Biochemist: The target is a DUF5082 domain-containing protein from Nostoc: MTSIIISRLTNVDNIRNNRLRELEETQVDLDSVRTFLKFKKEFEIDKNEVKWKRYLEARKDYILCKRKLQDASIGSIAERLEKLNGDLESGIANLKKELAKLENTITVLQTIERVIGIVSRIVLLAR

The starting antibody Fv is: VH: QITLKESGPTLVKPTQTLTLTCTVSGFSLTSYHVHWIRQPPGKALEWLGVIYDNGGTDYNAAFMSRLTITKDNSKNQVVLTMNNMDPVDTATYYCARSEIVPKGFDYWGQGTLVTVSS VL: DIQMTQSPSSLSASVGDRVTITCKASQDIRMFLAWYQQKPGKAPKLLIYDASSRHTGVPDRFSGSGYGTDFTFTISSLQPEDIATYFCQQELEETLTFGQGTKLEIK

Backbone model:
Amino acid sequence: MTSIIISRLTNVDNIRNNRLRELEETQVDLDSVRTFLKFKKEFEIDKNEVKWKRYLEARKDYILCKRKLQDASIGSIAERLEKLNGDLESGIANLKKELAKLENTITVLQTIERVIGIVSRIVLLAR
Amino acid sequence: QITLKESGPTLVKPTQTLTLTCTVSGFSLTSYHVHWIRQPPGKALEWLGVIYDNGGTDYNAAFMSRLTITKDNSKNQVVLTMNNMDPVDTATYYCARSEIVPKGFDYWGQGTLVTVSS
Amino acid sequence: DIQMTQSPSSLSASVGDRVTITCKASQDIRMFLAWYQQKPGKAPKLLIYDASSRHTGVPDRFSGSGYGTDFTFTISSLQPEDIATYFCQQELEETLTFGQGTKLEIK
């Protein structure tokens, strides 16, 4: 194993750790009482069971995909993480912004699911 | 104004290599992904591959043994190279753009028909 | 690869009619679905992304819905300029795939 390969994998692992930190910070707002109550209060009014279940599933799947990114061997994901790092960083930033605004719950859901989708491509999430 | 335009030969003989150039304007190749998609006459669209903003590539597995996508950011050009052409590869070839966090293909070139025949 | 199956293959309707086209994915693709319009001799034009979000400048009569495997595209009041072929496309997997298309004609 050459020092160039070891140095590249160390850099990619630093990238992973930065994205994991951002995912963890964003999870705090995603799981907050404020966010939960926004979706719950809308459900109490519109009775949209599909949207409510989609939100509950998205919270669970966010945690699962974050854990898979954390647990993957860096060698197994390095190429895909390098390719998709820009998408992931921008996706997390968009989600942070939408959670801060918390104005349109469909938009918030779409943004959560986009982050899940990008991480799932990086880790080749099994079906 | 955002534009993409495909250029290259319109007639290729079997076994020859096809080279198509997508010239873009109104956006930076370092800020968007560019895809190649083809459409055989009367048939569905087929995705061929993508070159990412950072220069990484992904290819449709059915074509990856004979397909290469490269780009020159300073020239605003994305180049498709496809080896060993066959008559079944006759199609209109498009380049198309997607955002870094993709939301479909928002701008397409007009396409160029490539005919593969003896 | 994820297969996308559209229904119907062709459709004839009158101006003012509500038109519905469906798209079924061979596996769960969440909301990762786009709809395109393609007129003869032209490149596809993006109408809907993320299953239900209208692309900028797309008229309100075009809408999309669905989640998971079953998706619906609707034109609420058909206009003469809506004659085209319509395609769905999934964006979940690396190898992106398109539906076979639905040709829409005016009676």
């Amino acid at each position: 194993m050459t020092s160039i390969i070891i140095s590249r994998l160390t850099n990619v692992d630093n990238i992973r750790n930065n994205r994991l930190r951002e995912l963890e910070e964003t999870q705090v707002d995603l799981d907050s009482v404020r966010t939960f109550l926004k979706f719950k209060k809308e459900f109490e009014i519109d009775k949209n069971e599909v949207k409510w279940k989609r939100y509950l599933e998205a919270r669970k799947d966010y945690i699962l995909c974050k854990r898979k990114l954390q647990d993957a061997s860096i060698g197994s994901i390095a190429e895909r993480l390098e390719k998709l790092n820009g998408d992931l960083e921008s996706g997390i930033a968009n989600l942070k912004k939408e959670l801060a605004k918390l104005e349109n719950t469909i938009t918030v859901l779409q943004t959560i699911e986009r982050v899940i989708g990008i991480v799932s491509r990086i880790v080749l999430l099994a079906r | 104004q955002i534009t993409l335009k495909e250029s290259g030969p319109t007639l290729v003989k079997p076994t020859q290599t096809l080279t198509l150039t997508c010239t873009v304007s109104g956006f930076s190749l370092t800020s968007y992904h560019v895809h190649w998609i083809r459409q055989p006459p009367g048939k569905a669209l087929e995705w061929l591959g993508v070159i990412y903003d950072n220069g990484g590539t992904d290819y449709n597995a059915a074509f990856m043994s004979r397909l290469t996508i490269t780009k020159d950011n300073s020239k605003n050009q994305v180049v498709l190279t496809m080896n060993n052409m066959d008559p079944v590869d006759t199609a209109t070839y498009y380049c198309a753009r997607s955002e870094i966090v993709p939301k479909g293909f928002d701008y397409w070139g007009q396409g160029t028909l490539v005919t593969v025949s003896s | 690869d994820i297969q996308m199956t559209q229904s119907p293959s062709s459709l004839s309707a009158s101006v003012g009619d509500r038109v519905t086209i469906t798209c079924k994915a061979s596996q769960d693709i969440r909301m990762f679905l786009a709809w395109y319009q393609q007129k003869p001799g032209k490149a596809p034009k993006l109408l809907i992304y993320d299953a239900s979000s209208r692309h900028t400048g797309v008229p309100d009569r075009f809408s999309g819905s669905g989640y998971g495997t079953d998706f619906t595209f609707t034109i609420s009041s058909l206009q003469p300029e809506d004659i085209a072929t319509y395609f769905c496309q999934q964006e979940l997997e690396e190898t992106l795939t398109f539906g076979q298309g639905t040709k829409l004609e005016i009676k």

Every structure and outcome here is predicted, and none is measured.

Numbering sequentially along each chain, what does M to Q at light position 31 do?

Structural biologist: It is predicted to be strongly deleterious. Light M31, in CDR-L1, lies against target Q110, E113 and R114, and with glutamine no reliable binding arrangement emerges. A polar amide may be a poor substitute for methionine against the carbon portions of those side chains.

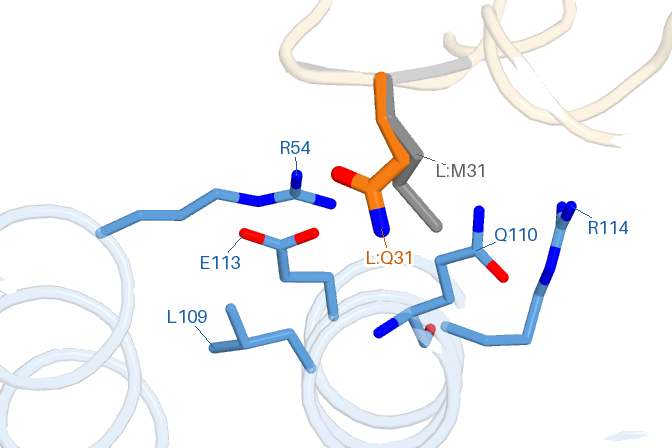
M to Q at light 31, overlaid on the earlier pose, with the old side chain gray, the new one orange and target R54, Q110, E113 and R114 blue. These views use one predicted model apiece and draw its polar contacts as dashes; a bond that most other predictions lack is treated as absent in the text.

Biochemist: What about V to F at heavy position 101?

Structural biologist: That is predicted to be strongly beneficial, and becomes the current lead. In CDR-H3, valine touches target D87, S90 and R114, whereas phenylalanine hydrogen-bonds to D87 through its backbone. Heavy I100 loses target G86, but heavy D58 gains a salt bridge to target R121, heavy K103 meets target R114, and light S52 hydrogen-bonds to target Q110. The ring may help by reseating the wider interface.

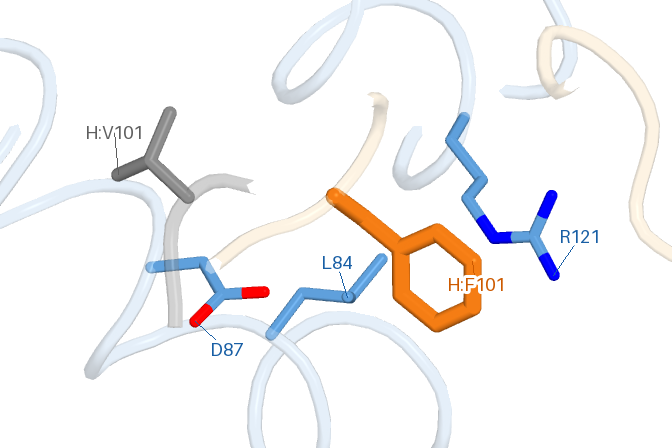
V to F at heavy 101 near target L84, D87 and R121, with the old binder overlaid on the new pose.

Biochemist: And E to G at light position 93?

Structural biologist: This variant is predicted to be beneficial and takes over as the current lead. The CDR-L3 backbone keeps its hydrogen bond to target R121, so that bond needs no glutamate. Light R30 gains a salt bridge to target E113 and contact with I116, perhaps because glycine lets the light chain settle differently.

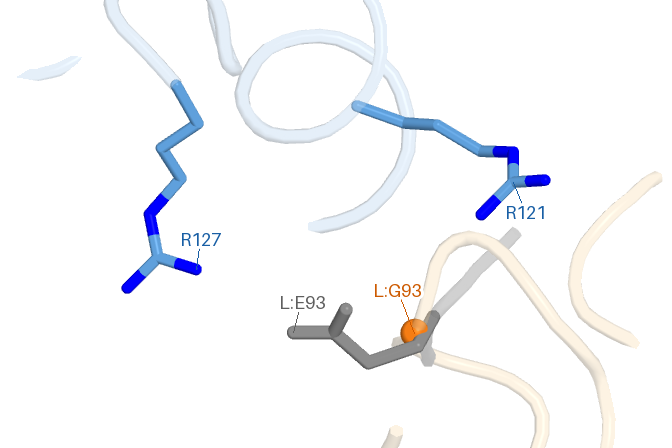
E to G at light 93, with target R121 and R127.

Biochemist: How does D to Y at heavy position 58 fare?

Structural biologist: The prediction is strongly deleterious. Heavy D58, in CDR-H2, forms a salt bridge with target K83. Tyrosine removes the charge and adds bulk, and the antibody can no longer be placed with confidence.

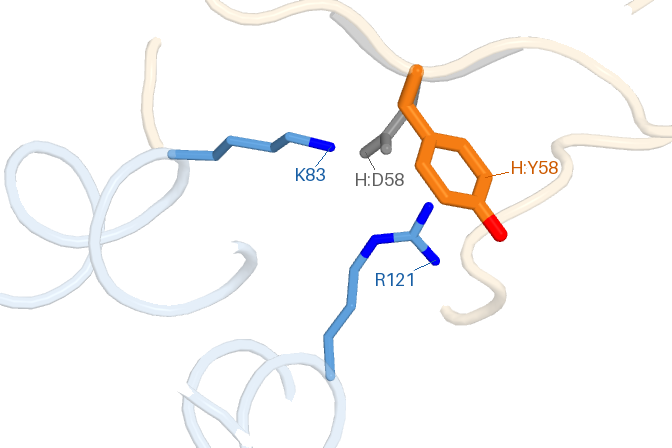
D to Y at heavy 58, overlaid on the earlier pose near target K83 and R121.

Biochemist: And D to P at heavy position 58?

Structural biologist: It too is predicted to be strongly deleterious, with no dependable complex. Proline cannot pair with target K83 and also constrains the backbone. Both replacements remove the negative charge, which suggests that the salt bridge matters.

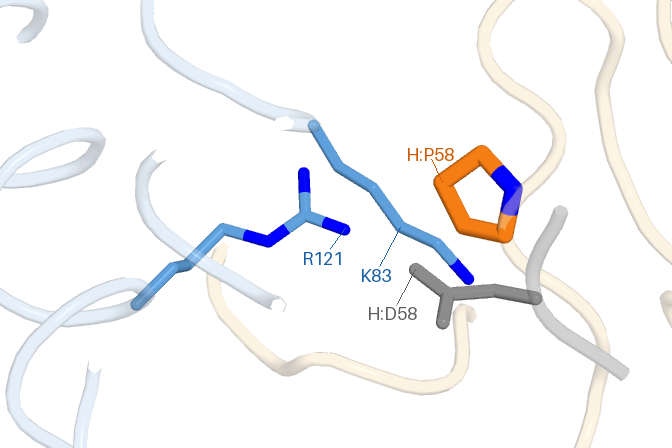
D to P at heavy 58, with target K83 and R121.

Biochemist: What happens with M to H at light position 31?

Structural biologist: A strongly deleterious effect is predicted. Methionine spans target Q110, E113 and R114, while histidine engages only E113, hydrogen-bonding to its backbone. Light R30 loses target E113 and I116, and light F32 loses target R114, although light Y67 gains target E57. The rigid ring seems to unsettle its neighbors.

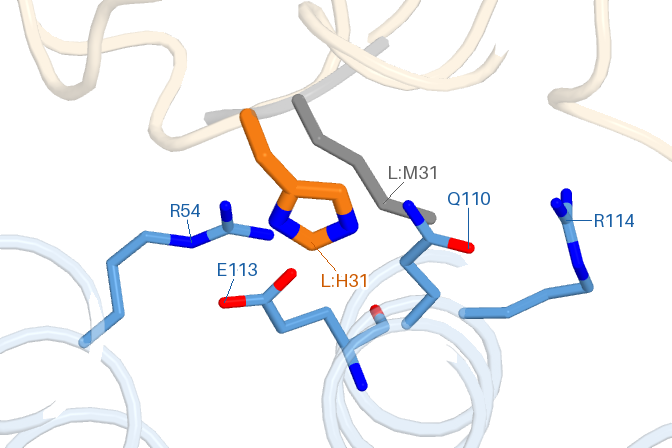
M to H at light 31, with target R54, Q110, E113 and R114.

Biochemist: What of F to Y at heavy position 101?

Structural biologist: It is predicted to be neutral, so phenylalanine stays. In the current lead that ring rests against target L84 and R121, with the backbone bonded to D87, and tyrosine preserves all this. Elsewhere, light R30 loses target E113 and I116, perhaps offset by new contacts from heavy N54 to target K83 and from light D50 to target Q110.

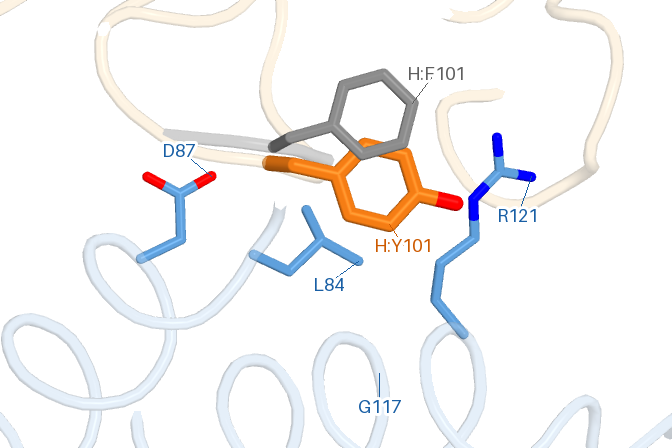
F to Y at heavy 101, with target L84, D87, G117 and R121.

Biochemist: And K to G at heavy position 103?

Structural biologist: Neutral is the prediction again, and lysine is retained. This CDR-H3 residue leans on target R114, which glycine hardly reaches. Contact between two positively charged residues may be worth little to begin with.

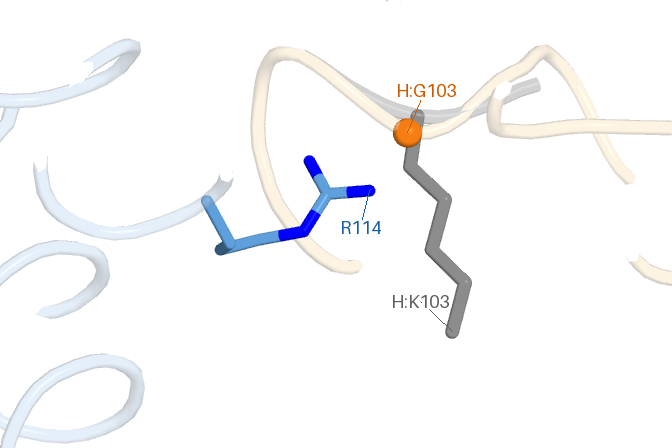
K to G at heavy 103, with target R114.

Biochemist: What does F to M at light position 32 do?

Structural biologist: The replacement is predicted to be deleterious. The CDR-L1 ring covers target E113, R114 and G117. Methionine keeps only G117, and light R30 loses its salt bridge to target E113. A flexible chain probably covers this helix less well than a flat ring.

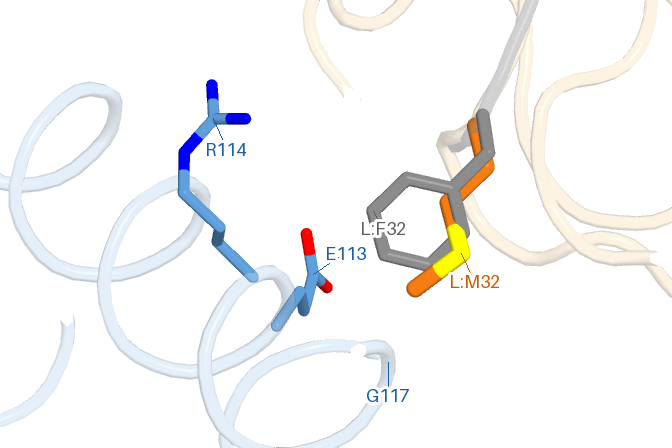
F to M at light 32, with target E113, R114 and G117.

Biochemist: And F to V at light position 32?

Structural biologist: That is predicted to be strongly deleterious. No trustworthy complex is available to inspect, but short, branched valine plausibly cannot span target E113, R114 and G117 as phenylalanine does.

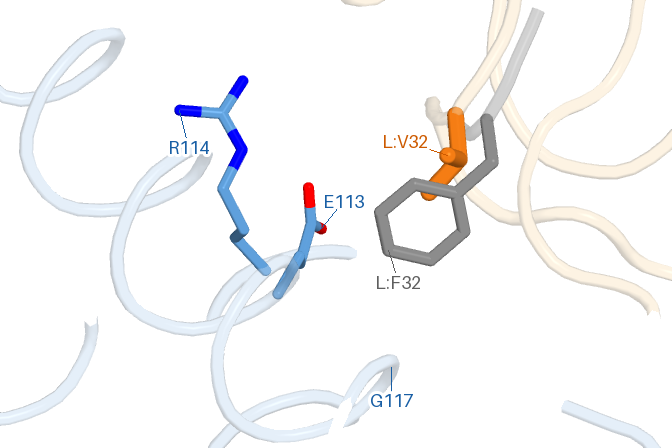
F to V at light 32, with target E113, R114 and G117.

Biochemist: How about H to Y at heavy position 33?

Structural biologist: It comes out as strongly deleterious in the prediction. Heavy H33, in CDR-H1, sits against target D87 and hydrogen-bonds to it. With tyrosine the binding arrangement is uncertain; the longer side chain may not fit where histidine makes that bond.

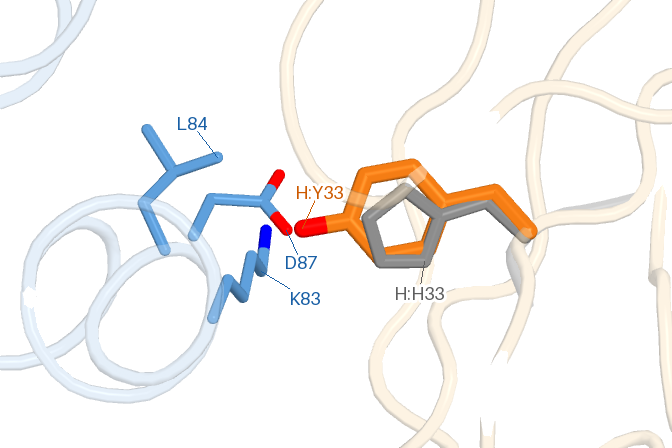
H to Y at heavy 33, overlaid on the earlier pose near target K83, L84 and D87.

Biochemist: What follows from F to Y at light position 32?

Structural biologist: The predicted effect is strongly deleterious. Tyrosine still touches target E113 and G117 and adds hydrogen bonds to their backbones, while heavy N54 gains target K83. However, the ring leaves target R114, and light R30 leaves target I116. Accommodating the hydroxyl may displace the ring, though the contacts do not fully explain so large a penalty.

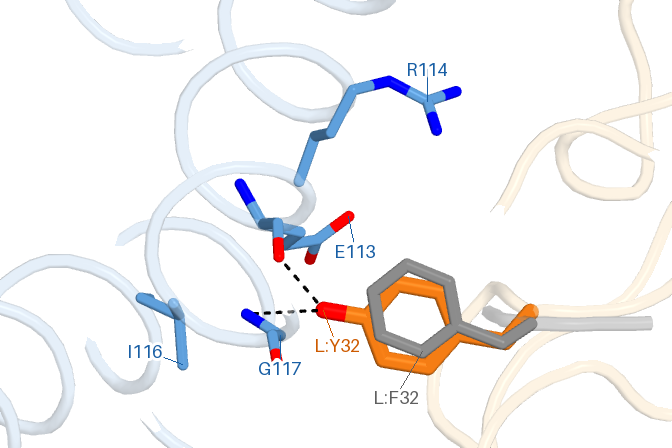
F to Y at light 32, with target E113, R114, I116 and G117.

Biochemist: And F to W at heavy position 101?

Structural biologist: This variant is predicted to be neutral and is not kept. Tryptophan preserves the contacts with target L84 and R121 and the backbone bond to D87, though heavy H33 fits less closely against target D87. The site apparently accepts aromatic rings of different sizes.

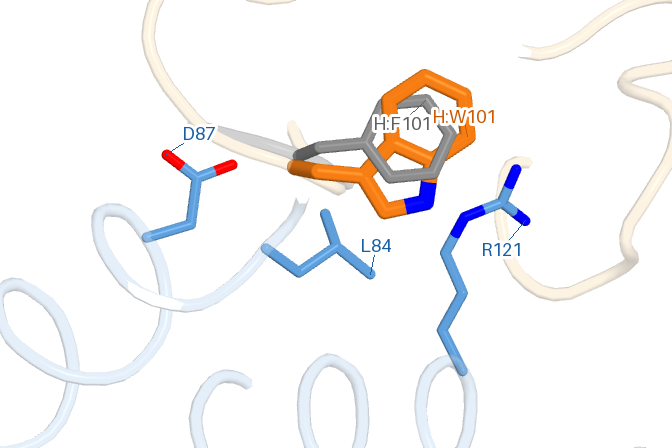
F to W at heavy 101, with target L84, D87 and R121.

Biochemist: What about N to T at heavy position 54?

Structural biologist: The current lead stands, as the prediction is neutral. The CDR-H2 asparagine hydrogen-bonds to the backbone of target E82, whereas threonine only grazes E82 and K83. Heavy H33 also loosens against target D87. The bond to E82 appears dispensable.

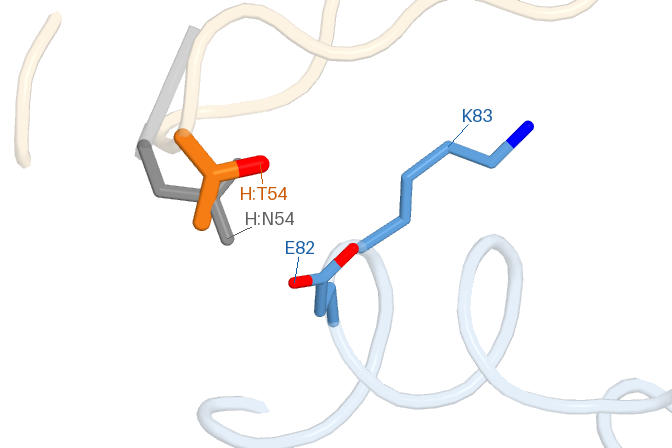
N to T at heavy 54, with target E82 and K83.

Biochemist: How does P to G at heavy position 102 turn out?

Structural biologist: It is predicted to be beneficial and joins the current lead. Proline's backbone hydrogen-bonds to target R114. Glycine scarcely meets that residue, but heavy F101 now makes a backbone bond to it and reaches target G117 and I118. Added flexibility in CDR-H3 may seat the ring better. That seems to outweigh looser packing of light R30 against target D61 and I116, and a lost backbone bond from light E94 to target R121.

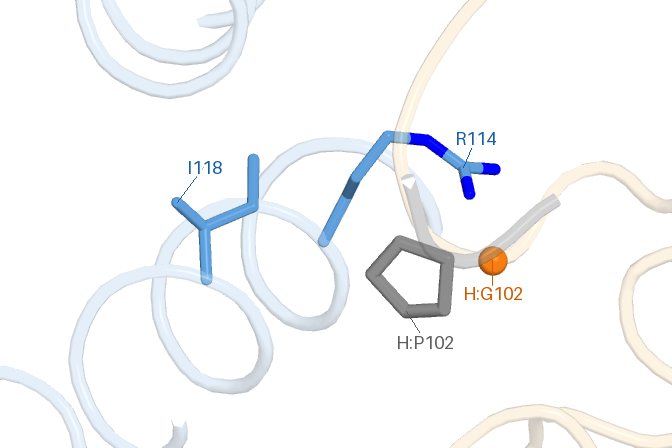
P to G at heavy 102, with target R114 and I118.

Biochemist: And M to S at light position 31?

Structural biologist: Serine is predicted to be neutral, so methionine remains. Packing against target Q110, E113 and R114 gives way to hydrogen bonds with R54 and E113. Light D50 and S52 gain bonds to target Q110 and heavy I100 meets target S90, while light F32 loses target G117 and light Y67 loosens against target E113. A small polar residue may compensate where larger glutamine and histidine cannot, although those replacements belong to earlier leads.

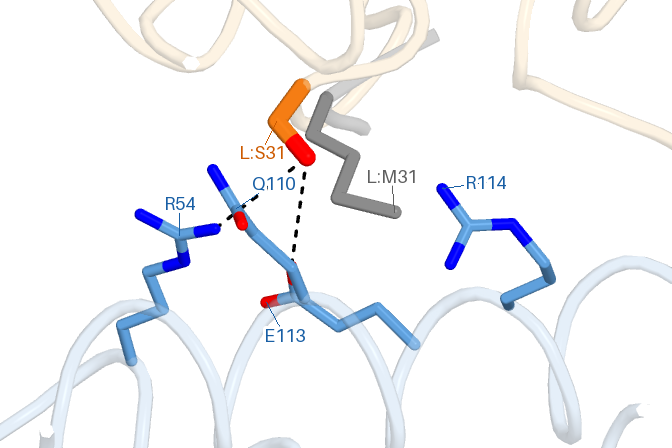
M to S at light 31, with target R54, Q110, E113 and R114.

Biochemist: What does D to R at light position 50 do?

Structural biologist: It is predicted to be strongly deleterious. Light D50, in CDR-L2, touches target Q110 and forms a salt bridge with R114. Arginine yields no convincing complex, probably because it puts a positive charge opposite another.

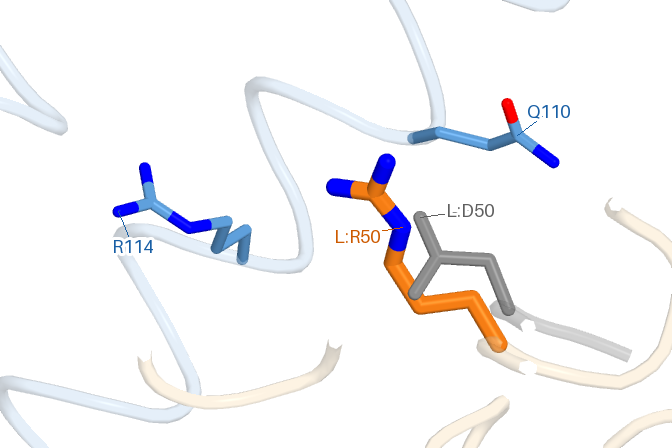
D to R at light 50, with target Q110 and R114.

Biochemist: Which design is best overall?

Structural biologist: The one combining V to F at heavy position 101, E to G at light position 93 and P to G at heavy position 102. Together these are predicted to be strongly beneficial relative to the start, with a confidently modelled interface. Its sequence is: VH: QITLKESGPTLVKPTQTLTLTCTVSGFSLTSYHVHWIRQPPGKALEWLGVIYDNGGTDYNAAFMSRLTITKDNSKNQVVLTMNNMDPVDTATYYCARSEIFGKGFDYWGQGTLVTVSS VL: DIQMTQSPSSLSASVGDRVTITCKASQDIRMFLAWYQQKPGKAPKLLIYDASSRHTGVPDRFSGSGYGTDFTFTISSLQPEDIATYFCQQELGETLTFGQGTKLEIK

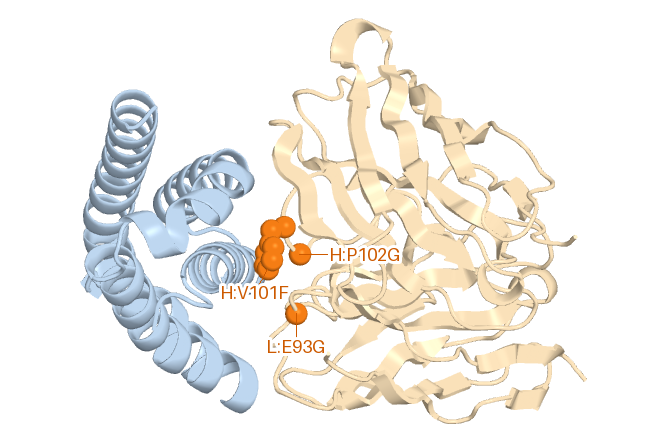
The final complex, with the target pale blue, the binder pale orange and side chains differing from the start as orange spheres.

Biochemist: So what does this target want from a binder?

Structural biologist: The predictions favor aromatic rings against its helices, surrounded by matching charges and hydrogen bonds. Heavy 101 suits F, Y or W near target R121. Light 32 is stricter, preferring F to M, V or Y over target R114 and G117. Aspartate is favored at heavy 58 opposite target K83 and at light 50 opposite target R114, as is histidine at heavy 33 beside target D87.

Glycine is favored at heavy 102 and light 93, possibly because it lets other residues settle. Light 31 accepts M or S, while heavy 54 and 103 each tolerate the replacement tried. The predictions argue against removing either aspartate's charge, putting Y at heavy 33, or putting Q or H at light 31. They also caution that new hydrogen bonds, as with Y at light 32, need not make up for lost packing.